Client: The target is Non-histone chromosomal protein 6 from Fungi, a small DNA-binding protein of the HMG-box family; the chain shown may be one domain of it. The binder is a nanobody of 125 residues. Here are both sequences.
Target: MPKAAKGKSGKVEKRRGKKDPNAPKRGLSAYMFFANEQRENVREENPGVSFGQVGKILGERWKALSDKQRAPYEAKAAADKKRYEDEKQAYNAQADGDEEESS
Starting binder: QVQLQESGGGLVQPGGSLRLSCAASGLSVRDYDMGWFRQAPGKEREFVAMIEAISGRTDYADSVKGRFTISRDNGKNTVYLQMDSLKPEDTAVYYCAALEWDPDPDPGVLGYDSWGQGTQVTVSS

Computed backbone of the complex, before any changes:
């Protein structure tokens, strides 16, 4: 394929800067794991609240958790971050190998 | 690295239709609240439509209810805005954005964390 563009956001002939649906997806934060898990409970306990209010309630509940209660979500986030870093390293190693022009 | 790329904008007559696409890489559109915003010349950027992470529940600005439909295709990692019955006042640059839910009091609580470059929609006779 063509040469990569300069300016990391897809320059240098746009090779590696183009959107790649197979690029690794960043990991979710501990809060996002919590929010995605708890959103339905918030709705059940607070019928009729708006999108914005659900988010506010989730944020307040997250801030009220003890360190012990947060730990499972922090563990999920750490594992997902490691998954992302491993995938990114493998993805970049493949891209580096591809960038060496066949002579 | 997260990228949001809008497409599908253009020139259309009043009453016409357009479908905007927002192709994402570096994040999963299922896991984030995804939104469309627009900014007309000389005006502030305004909310248009939102699709909630996971559930897919939607919300719309009053000015577009019944005319615009937000949707997503998790398999293609893409969010859409179907715009029907377009009016001249819909003329704007349309932006796709991803909202990170962050309860931390730091500036990251501002909301939308990633934005596309925008796509121009022009509605004129």
């Amino acid at each position: 394929m063509p040469k990569a563009a300069k300016g990391k956001s897809g320059k240098v002939e746009k090779r590696r800067g183009k959107k790649d649906p197979n690029a690794p997806k960043r990991g979710l934060s501990a809060y996002m794991f919590f929010a995605n898990e708890q959103r339905e409970n918030v709705r059940e306990e607070n019928p009729g609240v708006s999108f914005g209010q659900v988010g506010k309630i989730l944020g307040e509940r997250w801030k009220a958790l003890s360190d012990k209660q947060r730990a499972p979500y922090e563990a999920k986030a750490a594992a997902d971050k490691k998954r992302y870093e491993d995938e990114k390293q493998a993805y970049n190693a493949q891209a580096d190998g591809d960038e060496e022009e066949s002579s | 690295q997260v990228q949001l790329q809008e497409s599908g904008g253009g020139l259309v007559q009043p009453g016409g239709s357009l479908r905007l696409s927002c192709a994402a890489s570096g994040l999963s559109v299922r896991d984030y609240d995804m939104g469309w915003f627009r900014q007309a010349p000389g005006k502030e950027r305004e909310f248009v439509a939102m699709i909630e992470a996971i559930s897919g529940r939607t919300d719309y600005a009053d000015s577009v209810k019944g005319r615009f439909t937000i949707s997503r295709d998790n398999g293609k990692n893409t969010v859409y805005l179907q715009m029907d019955s377009l009016k001249p006042e819909d003329t704007a640059v349309y932006y796709c954005a991803a909202l990170e839910w962050d309860p931390d009091p730091d500036p990251g609580v501002l909301g939308y964390d990633s934005w596309g470059q925008g796509t121009q929609v022009t509605v004129s006779s």
Which part of the target matters here?

Consultant: The modelled site combines a basic loop stretch, running from Lys18 to Leu28 and including Lys25 and Arg26, with helical surface. One helical part runs from Tyr31 to Arg43, another from Phe51 to Trp62, and Tyr84 sits further along. So the surface mixes positive charge with greasy and aromatic patches. Residue numbers simply count along each chain as shown. No experiment stands behind any of this: the structures and the effects on binding are all computed. For the starting binder, the model gives no pose it trusts, so its contacts can't be described.

Client: The first step makes three edits together: p.Asp31Tyr and p.Asp33Ile in CDR1, and p.Trp101Tyr in CDR3. How would binding to the target shift?

Consultant: It would probably strengthen, so all three edits enter the working design. The old contacts are unknown, but the new ones are clear. Binder Tyr31 rests against target Leu28, and its backbone hydrogen-bonds to Asn36. Ile33 packs against Phe51, while Tyr101 lies on target Tyr31 and Gly55. A likely reason is that nonpolar and aromatic side chains suit this greasy surface better than two aspartates do. The edits came together, so none can be credited alone.

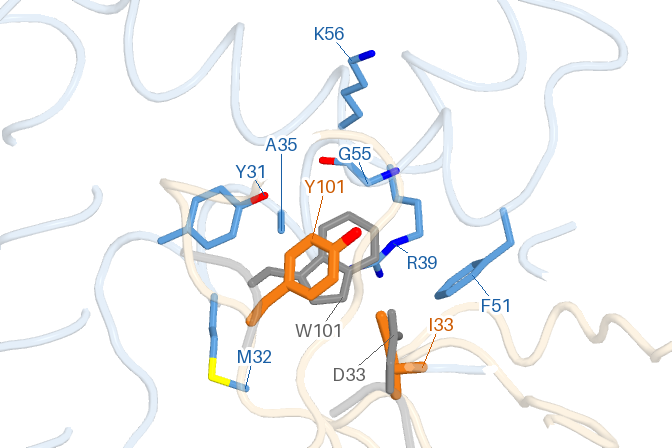
Close-up of p.Trp101Tyr and p.Asp33Ile, with old side chains gray, new ones orange and target residues, including Tyr31, Phe51 and Gly55, blue. Only one of the repeated predictions is pictured each time, with dashes for its possible hydrogen bonds; a bond that most other predictions lack is treated as absent in the text.

Client: Next is a single CDR3 edit, p.Glu100Val. The glutamate pairs with target Arg26 and touches Met32. Explain what the edit does to binding.

Consultant: It is predicted to enhance binding, and Val100 is carried forward. The salt bridge to Arg26 goes, but contact with Met32 remains. Valine is nonpolar, like Met32, which may outweigh the lost charge pairing. The pose also shifts, bringing binder Pro107 against target Lys63, so the gain may not be wholly local.

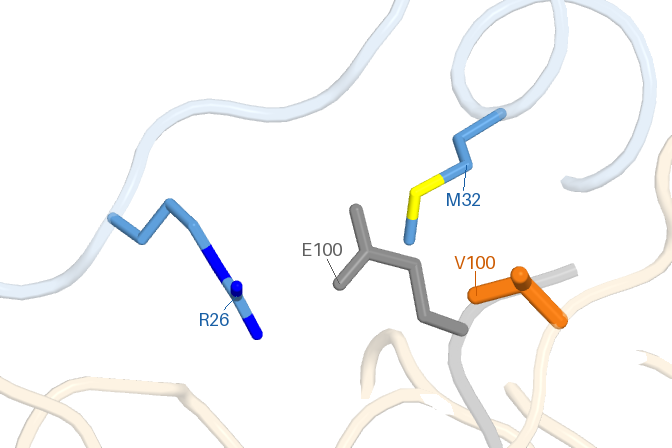
Close-up of p.Glu100Val, with target residues Arg26 and Met32.

Client: Now p.Arg30Ser in CDR1. Does it leave binding intact?

Consultant: No, the model expects it to impair binding severely, so Arg30 stays. The contacts don't explain why. Neither arginine nor serine holds a steady contact with the target here, and the variant even gains two elsewhere: binder Val2 on Arg26, and Ile33 on Arg39.

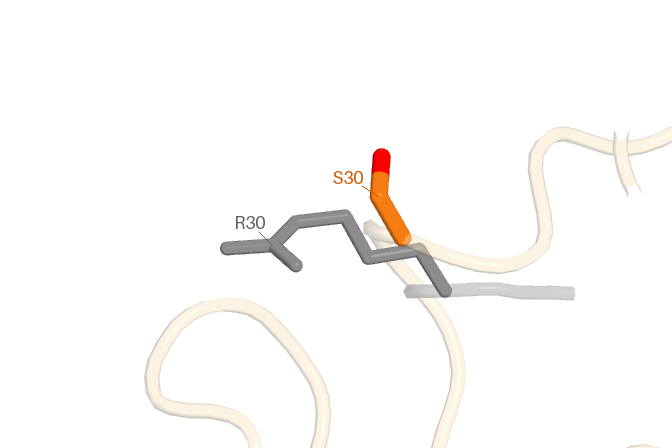
Close-up of p.Arg30Ser, where no target residue is close enough to be drawn.

Client: The next step combines p.Ser28Asp in CDR1, p.Ser55Gly in CDR2 and p.Tyr101Phe in CDR3. Is complex formation favoured or disfavoured?

Consultant: Strongly disfavoured, by prediction, and the working design is unchanged. In it, Ser28 packs against Lys25, Ser55 just grazes Glu40, and Tyr101 covers target Tyr31 and Gly55. The variant has no trustworthy pose, so its contacts are unknown. Phenylalanine lacks tyrosine's hydroxyl, which may matter, but the three edits can't be separated. An aspartate near Lys25 should suit on charge alone, so simple pairing doesn't account for the result.

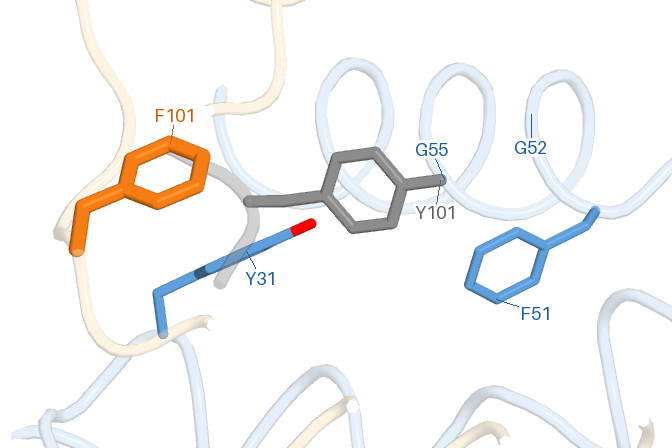
Close-up of p.Tyr101Phe, the variant laid onto the earlier design's pose, with target residues Tyr31, Phe51, Gly52 and Gly55.

Client: What about two CDR3 edits together, p.Leu110Tyr and p.Asp113Tyr? How would binding shift?

Consultant: It would likely weaken by a large margin, so neither edit is kept. Leu110 makes only light contact with Phe51, but Asp113 forms a salt bridge with Arg26. Tyrosine carries no negative charge to replace that bridge, a plausible part of the loss. The new pose is too uncertain to read, and the two edits' effects remain mixed.

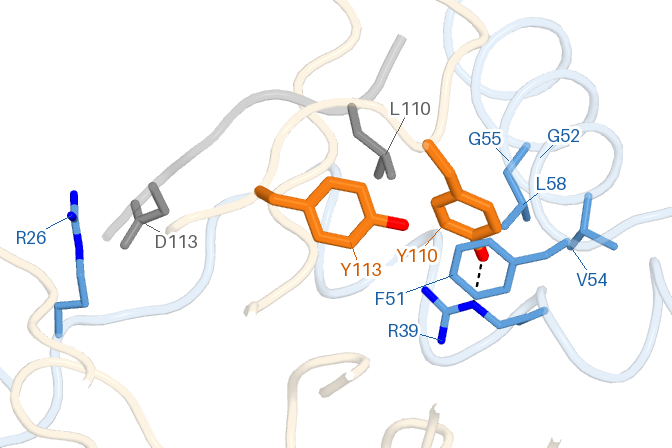
Close-up of p.Leu110Tyr and p.Asp113Tyr, with target residues including Arg26, Phe51 and Gly52.

Client: Consider p.Ile54Gly in CDR2, on its own. Explain its effect on binding.

Consultant: It is predicted to impair binding, plainly though not drastically, and Ile54 is retained. The isoleucine packs against Asn36; glycine has no side chain to do so. The backbone hydrogen bond from binder Tyr31 to the same Asn36 disappears too. Losing side-chain bulk at this spot probably explains the drop.

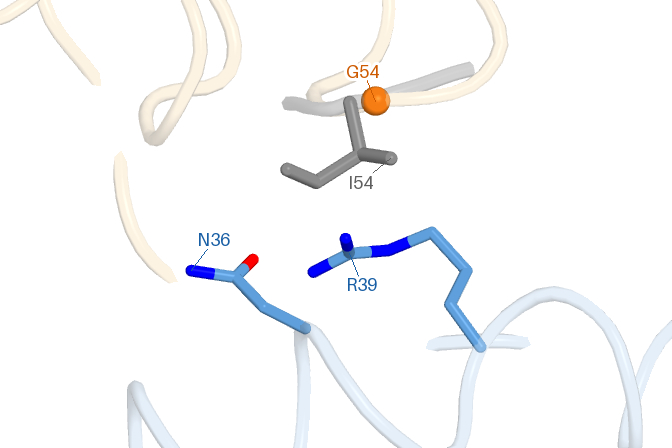
Close-up of p.Ile54Gly, with target residues Asn36 and Arg39.

Client: The next step pairs p.Ser28Thr in CDR1 with p.Asp113Tyr in CDR3. Does that leave binding intact?

Consultant: No, binding is modelled as far weaker, and both original residues stay. Ser28 lies against Lys25 and Asp113 bridges to Arg26, both in the target's basic stretch. Removing the aspartate's charge is again a reasonable suspect. However, threonine arrives at the same time, and no reliable variant pose shows what either edit does.

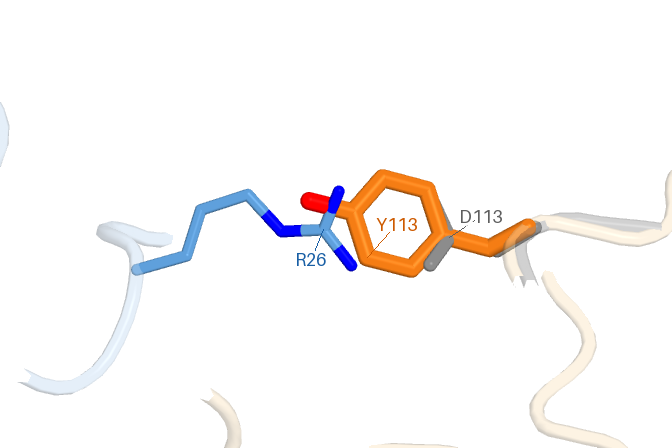
Close-up of p.Asp113Tyr, the variant laid onto the earlier design's pose, with target residue Arg26.

Client: Now p.Arg57Gly in CDR2 with p.Tyr112Val in CDR3. Is complex formation favoured or disfavoured?

Consultant: Disfavoured, the model suggests, so the working design stands. Arg57 packs along target Arg43 even though their charges are alike; glycine loses that contact. Tyr112 has no steady contact before the edit, nor does Val112 after it. Binder Ile33 also comes away from Phe51. The missing arginine side chain may be the cause, but this pair alone can't settle it.

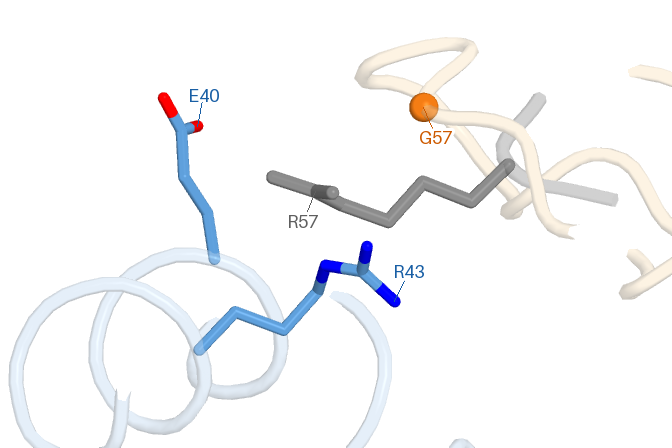
Close-up of p.Arg57Gly, with target residues Glu40 and Arg43.

Client: And p.Arg57Gly combined with p.Leu110Tyr in CDR3? How would binding shift?

Consultant: It would probably weaken greatly, and neither edit is adopted. The working design has Arg57 against Arg43 and Leu110 lightly touching Phe51. No dependable pose emerges for the variant. Glycine's missing side chain and tyrosine's greater size could each contribute, and the step can't tell them apart.

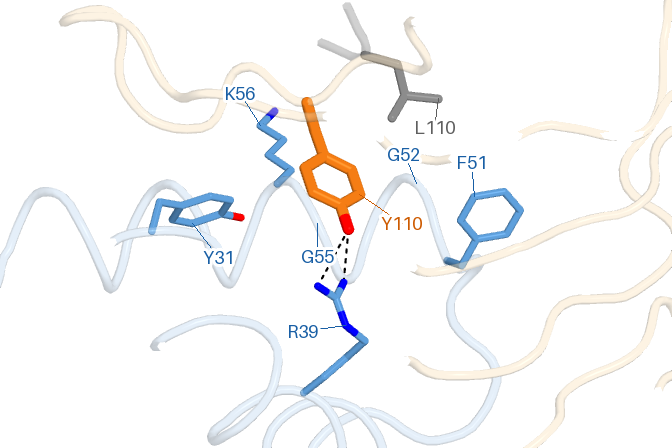
Close-up of p.Leu110Tyr, with target residues including Tyr31, Phe51 and Gly52.

Client: Try a gentler change at that CDR2 position: p.Arg57Lys, together with p.Asp113Thr in CDR3. Explain what the pair does.

Consultant: It is predicted to impair binding badly, so Arg57 and Asp113 remain. Lysine keeps the positive charge at 57, but threonine gives up the negative charge that pairs with Arg26. That lost charge is a likely contributor, though the lysine can't be cleared of blame. The variant's own contacts are too uncertain to describe.

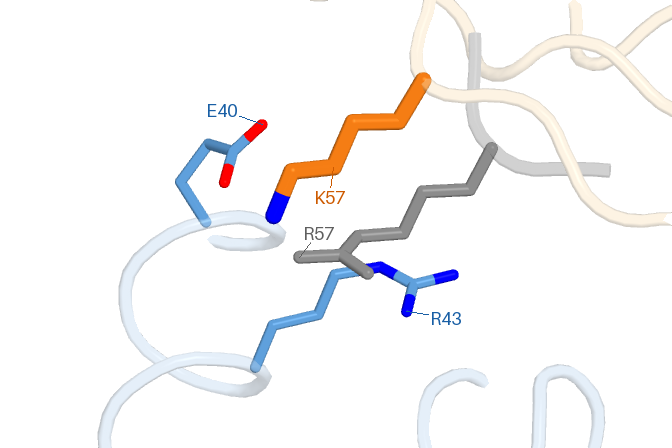
Close-up of p.Arg57Lys, with target residues Glu40 and Arg43.

Client: Then take p.Arg57Gly by itself. Does it leave binding intact?

Consultant: No, the prediction is a large loss, and Arg57 stays. With no companion edit, this one isolates the position: the packing against Arg43 vanishes, and Gly57 finds no steady contact. The long arginine side chain probably provides useful surface there. Why the loss is computed as larger than when Tyr112 is also changed, the contacts don't say.

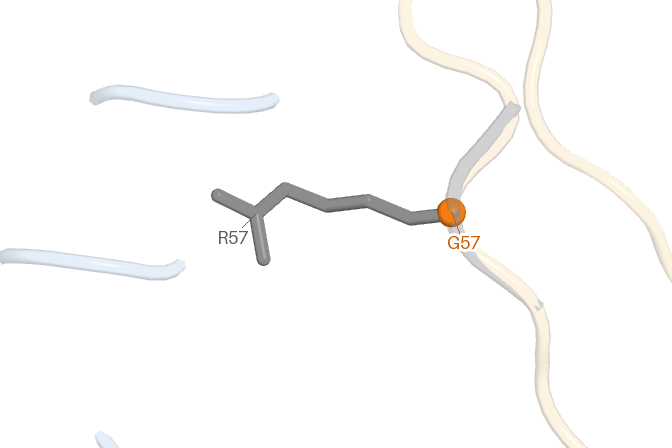
Close-up of p.Arg57Gly, the old binder laid onto the new pose, where no target residue is close enough to be drawn.

Client: What about p.Leu27His in CDR1? Is complex formation favoured or disfavoured?

Consultant: Strongly disfavoured, according to the model, and Leu27 is kept. The leucine only skims Lys25 and Arg26. Histidine is polar and can carry positive charge, a poor match for two basic residues. Still, so slight a contact doesn't fully explain so large a loss, and the new pose is unclear.

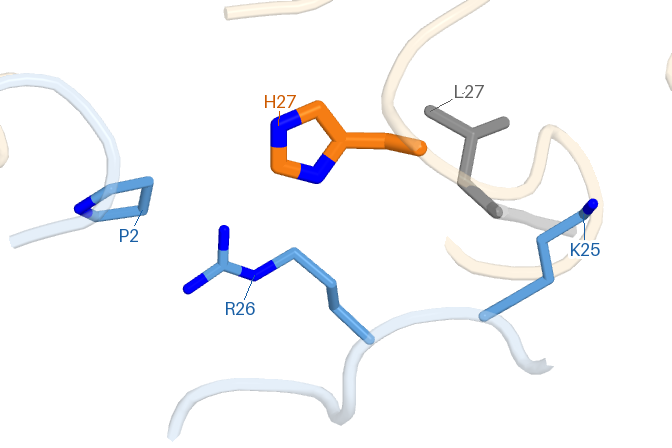
Close-up of p.Leu27His, with target residues Pro2, Lys25 and Arg26.

Client: The next step puts two glycines into CDR3: p.Pro107Gly and p.Val109Gly. How would binding shift?

Consultant: It would probably strengthen by a large margin, so both glycines join the working design. Pro107 gives up its packing on Gly59, Glu60 and Lys63. Val109 had no steady contact, whereas Gly109 lightly touches Gly52, Gly55 and Lys56. Nearby, binder Tyr101 gains Arg39 and Val54, and Leu110 gains Gly52. In exchange, CDR1 loses the Tyr31 backbone bond to Asn36 and the packing of Tyr32 on Leu28. Smaller residues may let the loop sit better, but the two edits share the credit.

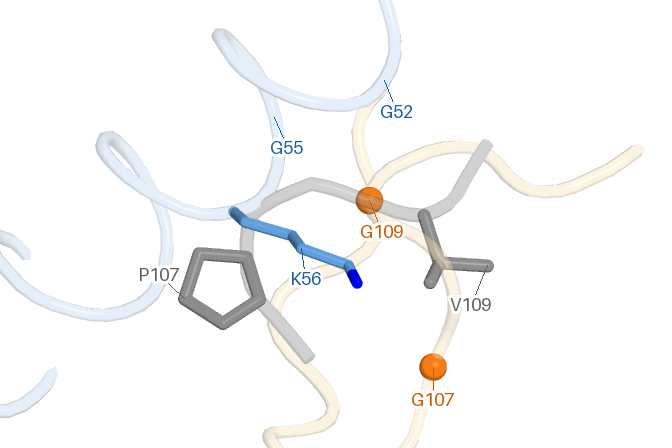
Close-up of p.Pro107Gly and p.Val109Gly, the old binder laid onto the new pose, with target residues Gly52, Gly55 and Lys56.

Client: From there, p.Tyr32Met in CDR1 and p.Ala53Gln in CDR2. Explain their joint effect.

Consultant: They are expected to impair binding heavily, and both are dropped. Binder Tyr32 packs on target Met32, while the backbone of Ala53 hydrogen-bonds to Arg39. Methionine is nonpolar but lacks tyrosine's aromatic ring, which may count against it. The variant's pose is unreliable, and neither edit is tested alone.

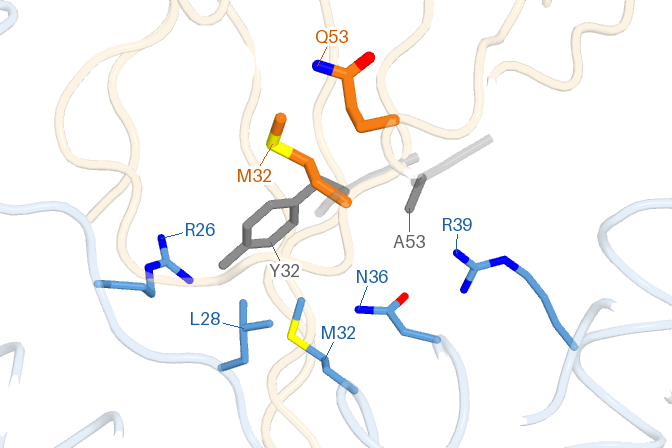
Close-up of p.Tyr32Met and p.Ala53Gln, the variant laid onto the earlier design's pose, with target residues including Met32, Asn36 and Arg39.

Client: Now three edits: p.Gly26Ser in CDR1, p.Arg57Lys in CDR2 and p.Val100Glu in CDR3. Does binding stay intact?

Consultant: No, it is predicted to fall sharply, so the working design keeps its residues. Position 26 holds its backbone-to-backbone hydrogen bond with target Arg26. Arg57 now bridges to Glu40 as well as packing on Arg43; Lys57 keeps the bridge but loses the packing. Glu100 still touches Met32, yet forms no salt bridge. Elsewhere, Leu110 leaves Phe51 and Asp113 loses its bridge to Arg26. A charged residue beside nonpolar Met32 may be part of the problem, but the edits are entangled.

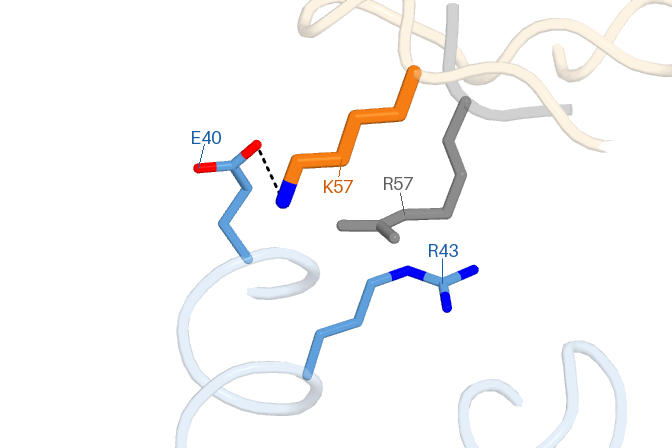
Close-up of p.Arg57Lys, with target residues Glu40 and Arg43.

Client: And p.Gly109Ile in CDR3, alone? Is complex formation favoured or disfavoured?

Consultant: Strongly disfavoured, by prediction, and Gly109 stays. Isoleucine loses the light contact with Gly52, Gly55 and Lys56, and the pose shifts. Binder Glu52 loses its salt bridge with Arg39, Ala53 its backbone bond to Arg39, and Gln5 its packing on Lys19. New contacts, such as Pro103 on Trp62, don't make up for this. Isoleucine is probably too bulky for the spot.

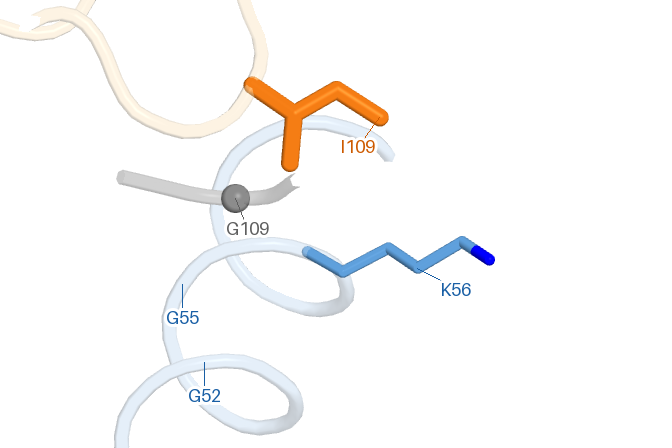
Close-up of p.Gly109Ile, with target residues Gly52, Gly55 and Lys56.

Client: So which design finishes best?

Consultant: The one with the two CDR3 glycines, built on the edits from the first two steps. It is predicted to bind far better than the starting binder, with a confident modelled interface.
Final binder: QVQLQESGGGLVQPGGSLRLSCAASGLSVRYYIMGWFRQAPGKEREFVAMIEAISGRTDYADSVKGRFTISRDNGKNTVYLQMDSLKPEDTAVYYCAALVYDPDPDGGGLGYDSWGQGTQVTVSS

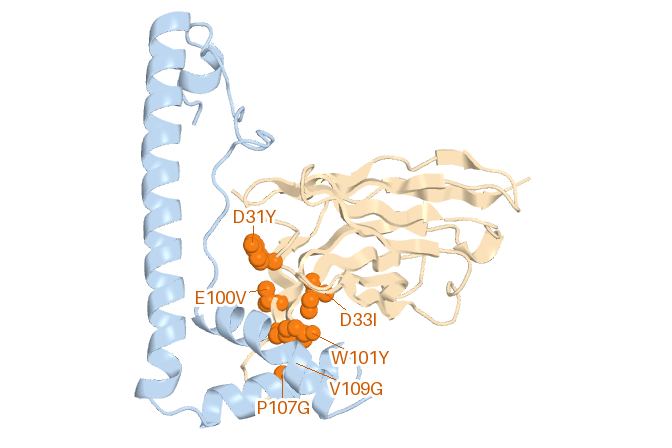
The whole final complex, with the target pale blue, the binder pale orange and the side chains that differ from the start shown as orange spheres.

Client: What does this target want from a binder?

Consultant: The predictions favor a greasy, aromatic centre with charges placed around it. Binder Tyr101 is the hub, packing on target Tyr31, Ala35, Arg39, Val54, Gly55 and Leu58. Ile33, Met50 and Leu110 cover Phe51, and Ile54 should keep its bulk against Asn36. At 100, valine is preferred to glutamate against Met32.

For charge, Glu52 pairs with Arg39 and Arg43, and Asp113 with Arg26. Every step that removes Asp113 fares far worse, though always with another edit alongside. Arg57 should stay: glycine alone costs a lot, and lysine appears only in losing combinations. Position 109 wants to be small, since isoleucine there is heavily penalised.

Avoid stripping side chains from 54 or 57, adding bulk at 109, or putting histidine at 27. Be wary of tyrosine at 110, though it was never tried alone. Keep Arg30 too, even if the contacts give no reason.